Fitting a nanobody to the sulfur carrier ThiS

A protein surface that mixes greasy side chains with charged ones sets a binder two tasks. It has to cover the hydrocarbon closely enough to push water out, and it has to leave each nearby charge with either a partner or access to solvent. This site on ThiS, a sulfur carrier protein from a Pseudomonadota bacterium, posed that problem with a phenylalanine, valines and prolines lying among acidic residues and an arginine.

The target sequence: MITVKVNDEAVEVRGNCSIADALILWGYRSVSIAVAINNEFVPRSTYGQHILLANDCVDIVTPVQGG

The starting binder, a nanobody of 126 residues: QVQLVESGGGSVQAGGSLRLSCAASGNTGSIFFYGWFRQAPGKEREGVAALDVNKGKQYYADSVKGRFTVSLDNAKNTVYLQMNSLKPEDTALYYCAAEVDLGAGSDRSADDSQYWGQGTQVTVSA

A model of the two together, with the target as the first chain:
């Protein structure tokens, strides 16, 4: 298990968890989103290959802001 | 349904400046996130800077923080990357990308939400 921050909240995920896997687990399937990891924008094509690391800061950006 | 066209690349000596432009056309009102990426020979593509259109939040890779600035001209649907204090390690092919809000459409894939330009080359000589 490793700990990452998702939109400033601590979240635990298994080791070898990709961005793609995490988005499914966190309920972001079938929605338009953008991901930044440690302030770096991540290409959508790499989500299945990018393995989350302990203490990564993950920002998930959605089109809805006022909700 | 979004087209992105980059411009402004070129060759410059270390310490110099360049401004890249990315003109968006098509369904630009649905764009909620712009990003700049780069890929140097023999390296993976990396995120450089990005802008959350709705919140105005800017993102920068640590390697460019304080030197590069992303901005948006809504009237022209054009996003810019101002690159100052350029270094030889900034040499790369720079790409503009946009995320588009597809709404609640059930027939769309996640791949339909992201659009890319063809890239513009930046070369920084020592």
């Amino acid at each position: 298990m490793i700990t990452v921050k998702v939109n400033d909240e601590a979240v635990e995920v298994r080791g070898n968890c990709s961005i793609a896997d995490a988005l499914i687990l966190w309920g972001y399937r079938s929605v338009s989103i953008a991901v930044a990891i440690n302030n770096e924008f991540v290409p959508r094509s790499t989500y299945g290959q990018h393995i989350l690391l302990a203490n990564d800061c993950v920002d998930i950006v959605t089109p809805v802001q006022g909700g | 349904q979004v087209q992105l066209v980059e411009s402004g690349g070129g060759s410059v000596q270390a310490g110099g400046s360049l401004r890249l432009s990315c003109a968006a056309s098509g369904n630009t009102g649905s764009i909620f996130f712009y990003g700049w990426f780069r890929q140097a020979p023999g390296k993976e593509r990396e995120g450089v800077a990005a802008l959350d259109v709705n919140k105005g939040k800017q993102y920068y890779a640590d390697s460019v923080k304080g030197r590069f600035t992303v901005s948006l001209d809504n009237a022209k649907n054009t996003v810019y990357l101002q690159m100052n204090s350029l270094k030889p390690e900034d040499t790369a092919l720079y790409y503009c990308a946009a995320e588009v809000d597809l709404g609640a459409g059930s027939d769309r894939s996640a791949d339909d939400s992201q659009y890319w330009g063809q890239g513009t080359q930046v070369t920084v000589s020592a």

All the structures and binding effects described here came from computation, and none was measured. Residues are numbered sequentially along each chain, without an antibody numbering scheme.

In the starting model, the nanobody's CDR1 loop lay against target residues S32 to A34 and V61 to P63. Side chains from CDR1, CDR2 and the framework gathered around the target's F41, while CDR3 reached its R44. Each variant was made from the best design so far, called the current lead, which at first was this starting nanobody.

The first variant, F32W+D101V, was predicted to be a much weaker binder than the current lead. The binder's F32, in CDR1, had rested on target S32, I33, V61, T62 and P63, and its D101, in CDR3, had touched P63. With a larger ring at one position and no charge at the other, the model no longer placed the nanobody reliably, so there were no new contacts to inspect.

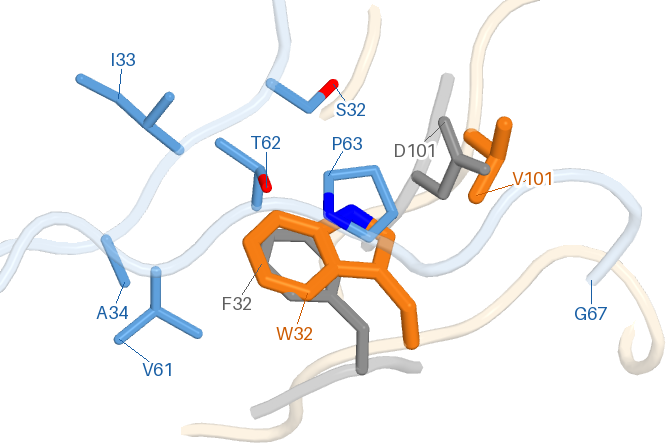
F32W+D101V near target S32, I33, V61 and P63, with old side chains in gray, new ones in orange and target residues in blue. The close-ups each come from a single predicted structure, whose polar contacts are dashed; a bond that most other predictions lack is treated as absent in the text.

With Y59L+L102E+Q114Y, the expected affinity fell sharply. Binder Y59 in CDR2 had lain against target A36, N39 and D59. In CDR3, L102 had made a backbone hydrogen bond to target S32, and Q114 had bonded to the backbone of target R44. The variant had no dependable binding arrangement, and the loss could not be assigned to any one substitution.

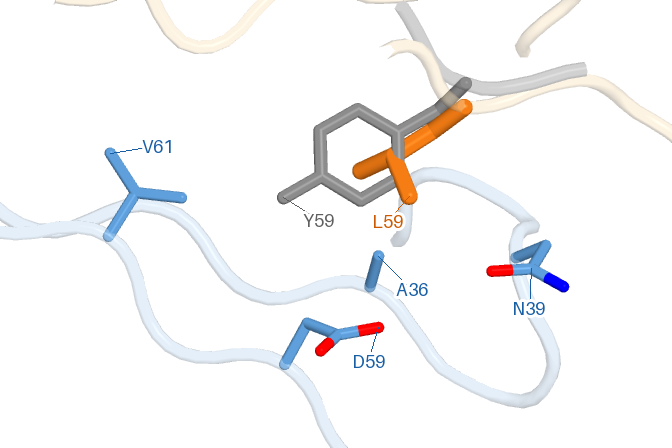
Y59L beside target A36, N39, D59 and V61.

The D52L variant was modelled as binding less tightly than the current lead. The binder's D52, in CDR2, sat against target V61, so leucine might have seemed a natural match for that nonpolar neighbor. Yet the complex became uncertain, and the contacts offered no explanation.

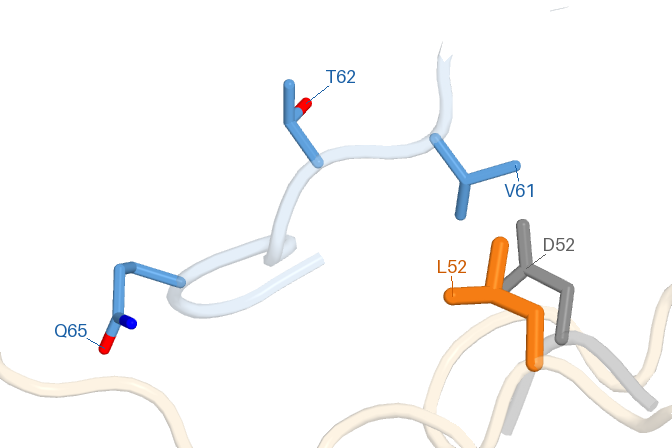
D52L with target V61, T62 and Q65.

F32W alone performed far worse than the current lead in the predictions. Again no clear docking emerged, which showed that the tryptophan could cause trouble without D101V. Possibly the larger ring did not fit the space phenylalanine had occupied, at least with the rest of the nanobody unchanged.

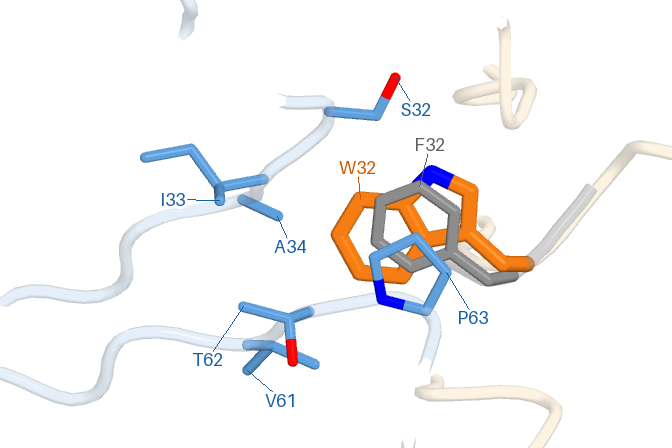
F32W among target S32, I33, A34, V61, T62 and P63.

Combining the two as F32W+D52L gave a binder predicted to be stronger, and it became the current lead. W32 covered the same target residues as F32 had, while L52 only grazed target V61. The binder's framework G47 gained a backbone-to-backbone hydrogen bond with target F41, and binder Y59 came to rest on that same phenylalanine. In exchange, binder F33 left target V61, binder N54 lost its hydrogen bond to the target's P63 backbone, and binder K57 lost its salt bridge to target D59.

Two substitutions that were each unfavorable alone had helped together. The changes elsewhere suggested that the pair let the nanobody settle a little differently, giving up polar contacts in CDR2 for a closer hold on target F41.

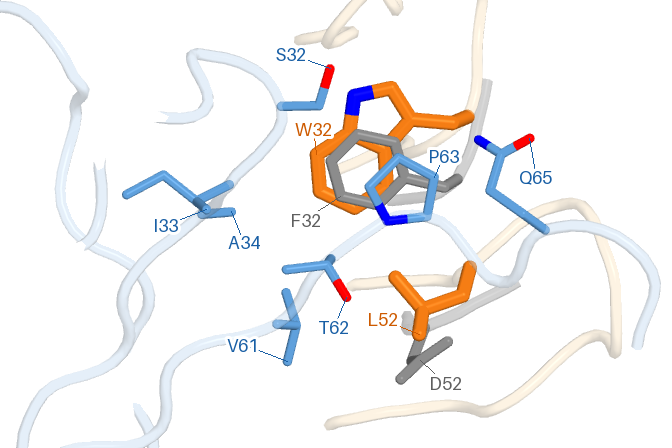
F32W+D52L with target S32, I33, V61, T62 and P63.

After W32L+D101H+A110D, the computed affinity dropped steeply. The substitutions removed the broad ring at binder position 32, replaced an aspartate that now hydrogen-bonded to target S32, and put an acid where binder A110 had touched target R44. No convincing complex remained. Lost coverage at position 32 was a plausible cause, though any of the changes could have contributed.

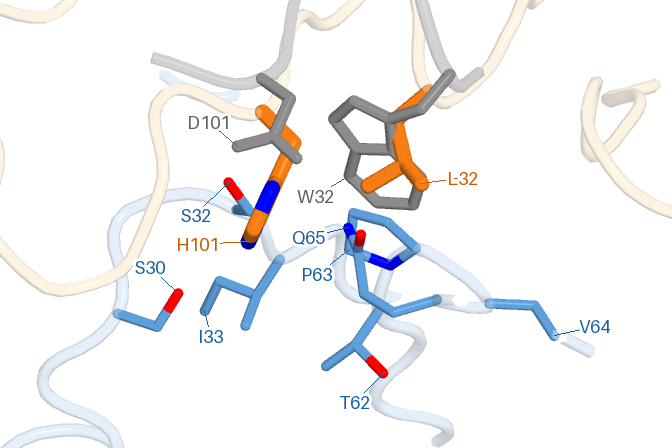
W32L+D101H, laid onto the earlier design's pose, near target S32, I33, T62 and P63.

The Y59R variant was expected to bind far less tightly than the current lead. The binder's tyrosine had been lying against target F41, and with arginine the model could not settle on a placement. A flexible, charged side chain was probably a poor stand-in for a ring there, even with the target's acidic D59 in the vicinity.

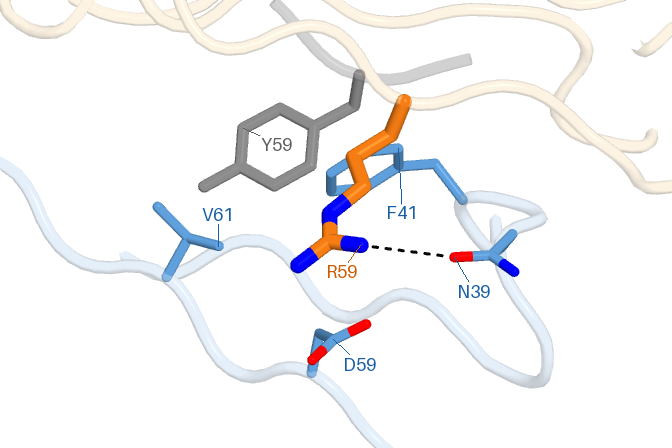
Y59R near target N39, F41, D59 and V61.

E99P+S113G also fared much worse than the current lead in the modelling. Both CDR3 residues had engaged target R44, E99 through a salt bridge and S113 through a hydrogen bond. Neither proline nor glycine has a side chain that can do this, and both alter a loop's flexibility. Either effect might explain why the binding arrangement became uncertain.

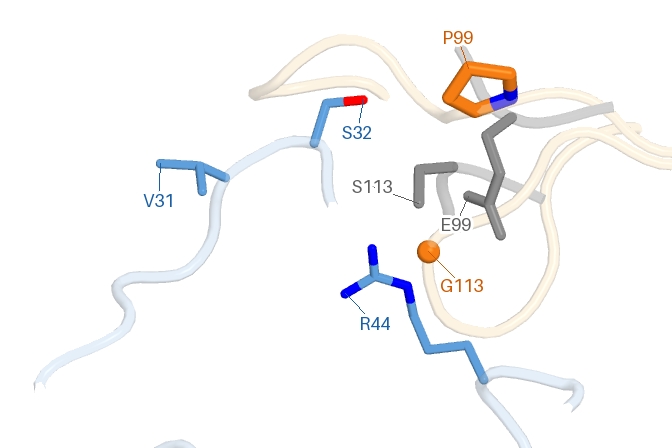
E99P+S113G with target V31, S32 and R44.

The Q114E variant came out as the stronger predicted binder and became the current lead. Like the glutamine before it, the binder's E114 lay against target R44 and hydrogen-bonded to its backbone. Since the contacts were unchanged, the likely benefit was electrostatic: glutamate kept nearly the same shape while bringing a negative charge close to the arginine.

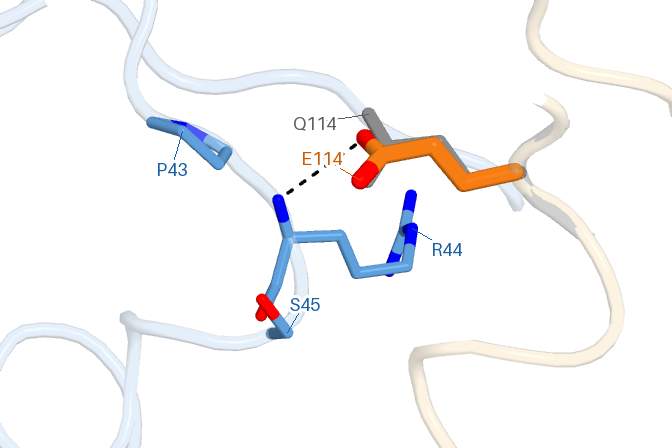
Q114E beside target P43, R44 and S45.

With W32F+L52D+D107T, predicted affinity decreased greatly. This restored the original residues at binder positions 32 and 52 and changed a CDR3 position that had no lasting target contact in either form. F32 did not reach target A34, as W32 by now did, and the nanobody shifted. Binder K57 regained its salt bridge to target D59, and binder Y59 returned to target A36 and N39. Meanwhile, hydrogen bonds broke between binder G47 and target F41, binder D62 and target N39, and binder D101 and target S32. This supported the idea that W32 and L52 together favored a better seating, although D107T was not tested separately.

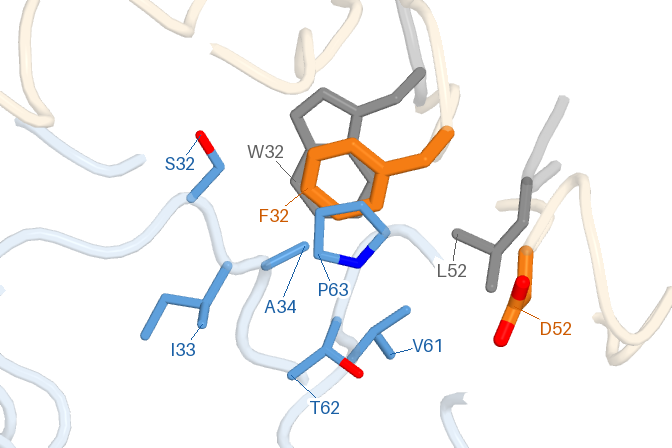
W32F+L52D with target S32, I33, A34, V61, T62 and P63.

The F33L+G35L+D101V variant was predicted to bind more tightly, and it took over as the current lead. In CDR1, L33 kept its contact with target F41 but gave up target A34, and L35 reached F41 from a position where glycine had offered no side chain. In CDR3, V101 lost the aspartate's hydrogen bond and only brushed target S32 and P63. Fuller nonpolar packing around F41 was an appealing explanation, with the smaller residue at 33 perhaps making room at 35, but the three substitutions had to share the credit.

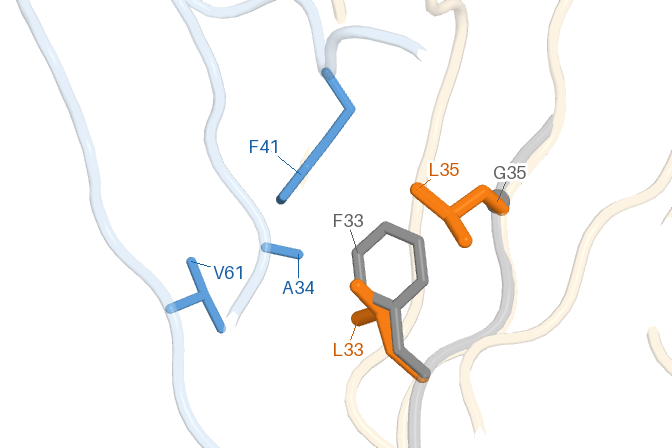
F33L+G35L around target A34, F41 and V61.

W32R+K55I+S109E did far worse than the current lead in the calculations, and yielded no trustworthy complex. Binder K55 and S109 had made no consistent target contact, whereas W32 had spanned target S32 to A34 and V61 to P63. Putting a charge on that largely nonpolar patch was the likeliest problem, though it was not isolated.

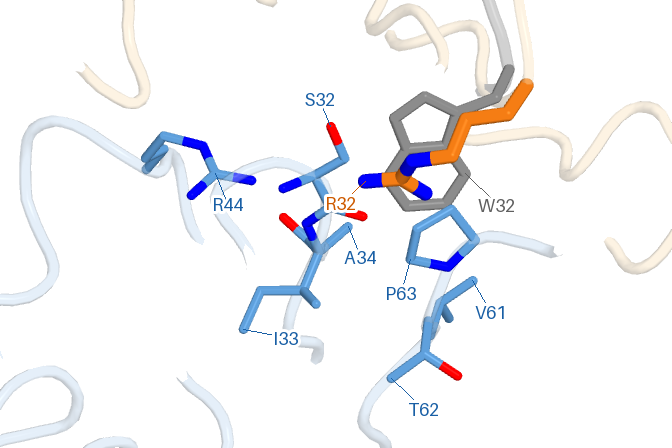
W32R with target S32, I33, A34, R44, V61, T62 and P63.

The S109T+D111W variant was predicted to be neither stronger nor weaker, so the current lead stayed. Binder position 109 remained out of steady contact, and W111 lost the glancing touch that D111 had made with target R44 and S45. A large hydrophobic side chain apparently added nothing where it found no surface to cover.

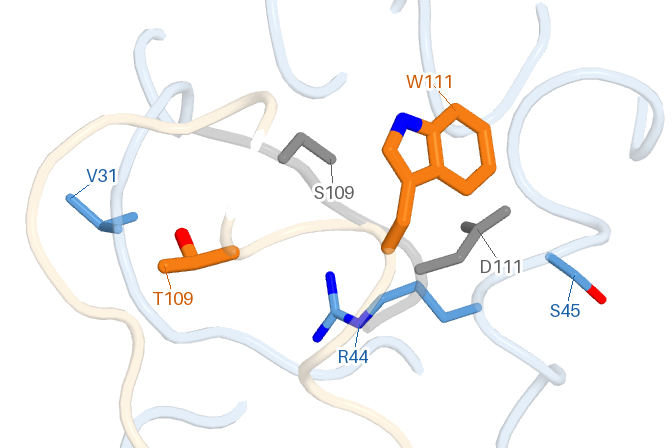
S109T+D111W near target V31, R44 and S45.

With R108H, the expected affinity stayed about the same, and the substitution was not kept. The histidine in CDR3 rested against target V31, where the arginine had made no persistent contact. A new contact at this edge of the site was evidently not enough to matter.

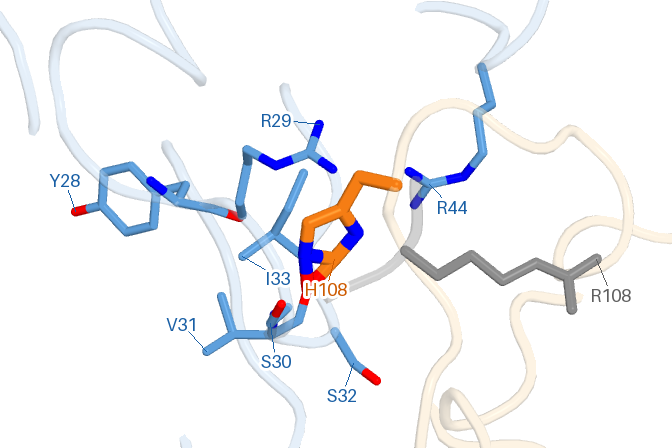
R108H near target S30, V31 and S32, with the old binder laid onto the new pose.

The W32F+L33F+D112E variant was modelled as binding much less tightly than the current lead. Binder F32 fell short of target A34 and V61, while F33 touched both, along with F41. In CDR3, position 112 stayed clear of the target, V100 gained a backbone hydrogen bond to target S32, V101 settled on target P63, and L102 left target V31. The added contacts did not compensate. One reading was that the tryptophan covered its patch better than two phenylalanines could, or that F33 sat poorly alongside the binder's L35.

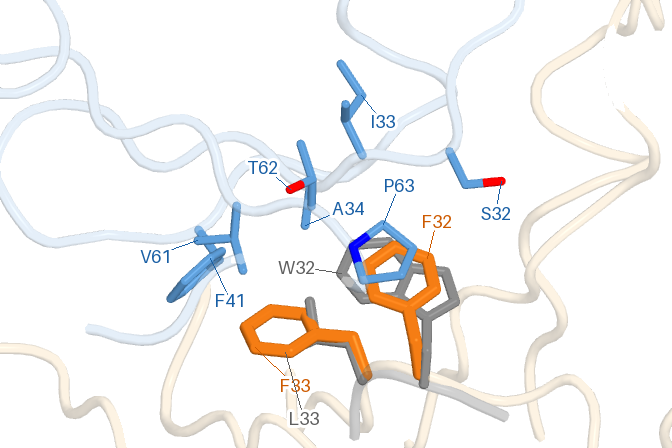
W32F+L33F with target S32, A34, F41, V61 and P63.

L35H performed worse than the current lead in the predictions. The histidine still lay against target F41, but the backbone hydrogen bond between that residue and binder G47 disappeared. A rigid, polar ring probably fitted this spot less well than leucine and disturbed the neighboring backbone pairing.

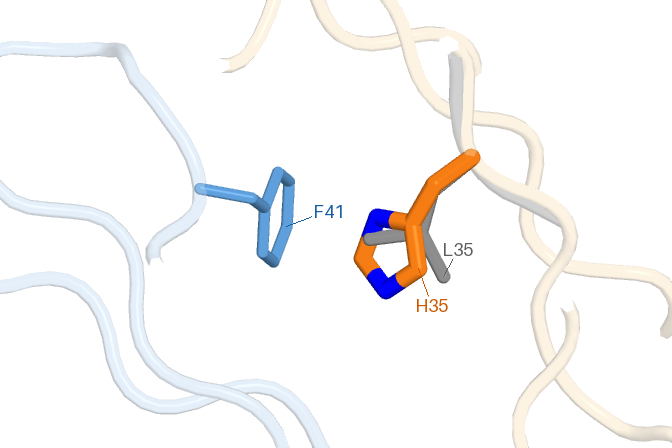
L35H against target F41.

The Y59F variant was computed to be about as strong a binder as the current lead, and it was not carried forward. The phenylalanine covered target F41 and V61 just as the tyrosine did, and binder E114 picked up a contact with target P43. The tyrosine's hydroxyl therefore seemed dispensable.

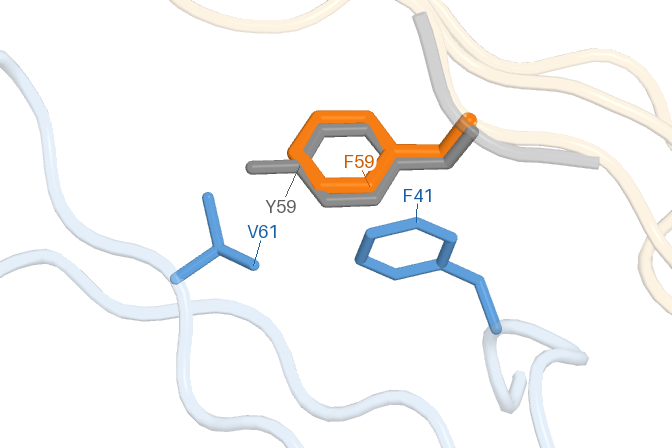
Y59F beside target F41 and V61.

With Y59D, the predicted affinity fell a long way. The aspartate still touched target F41 but no longer reached V61. Binder L52 came against that valine instead, and binder L102 lost target V31. Taken with the arginine and phenylalanine results, this suggested that binder position 59 needed an uncharged ring over these nonpolar residues.

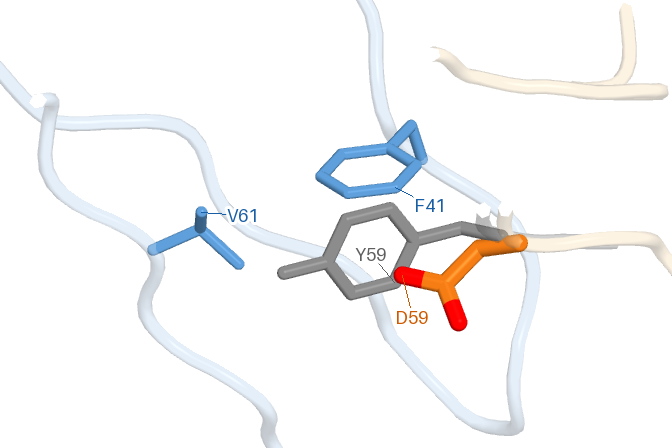
Y59D with target F41 and V61.

The A50V+S109D variant was expected to bind far less tightly than the current lead, and it had no well-defined docking. The binder's A50, in CDR2, had sat directly against target F41, while S109 had no regular target contact. Valine may have been too bulky beside that ring, although the new charge at 109 could not be ruled out.

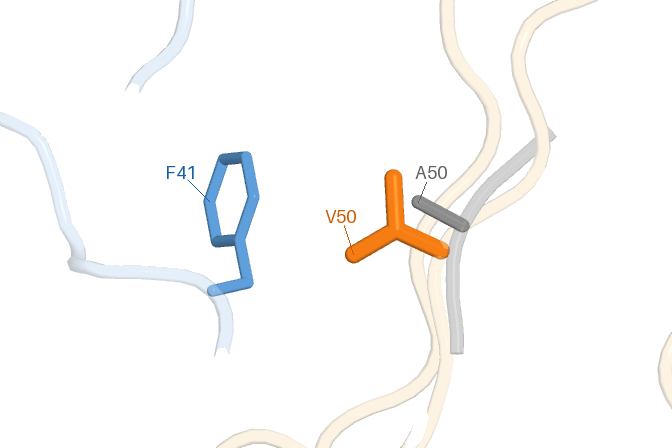
A50V next to target F41.

The best design overall thus carried F32W, F33L, G35L, D52L, D101V and Q114E. It was predicted to bind far better than the starting nanobody, with a confidently modelled interface.

The final sequence: QVQLVESGGGSVQAGGSLRLSCAASGNTGSIWLYLWFRQAPGKEREGVAALLVNKGKQYYADSVKGRFTVSLDNAKNTVYLQMNSLKPEDTALYYCAAEVVLGAGSDRSADDSEYWGQGTQVTVSA

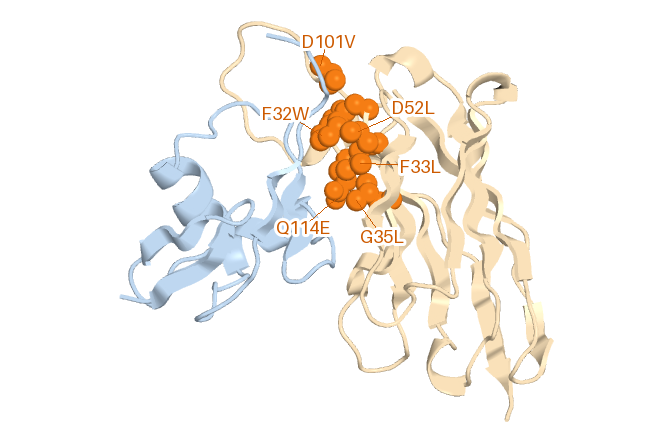
The final complex, with the target in pale blue, the binder in pale orange and the side chains that differ from the start as orange spheres.

Above all, the predictions favored a close, nonpolar enclosure of target F41. The binder supplied it with L33, L35, F37, a small A50 and an aromatic ring at 59, either tyrosine or phenylalanine, while G47 paired with the target backbone. On the neighboring patch, from target S32 to A34 and V61 to P63, they favored tryptophan at binder position 32, which helped when introduced with leucine at 52 but not alone. Target R44 was best served by acidic and hydrogen-bonding partners, namely the binder's E99, S113 and E114. Binder F37 and W116 covered target P43, and binder D62 bonded to target N39, though these positions were never varied.

The predictions argued against either charge at binder position 59 and against histidine at 35. Less certainly, since other substitutions came along, they disfavored a smaller or charged residue at 32 once L52 was present, extra bulk at 50, and removing the partners of target R44. The changes tried at CDR3 positions 108, 109 and 111 brought no predicted gain.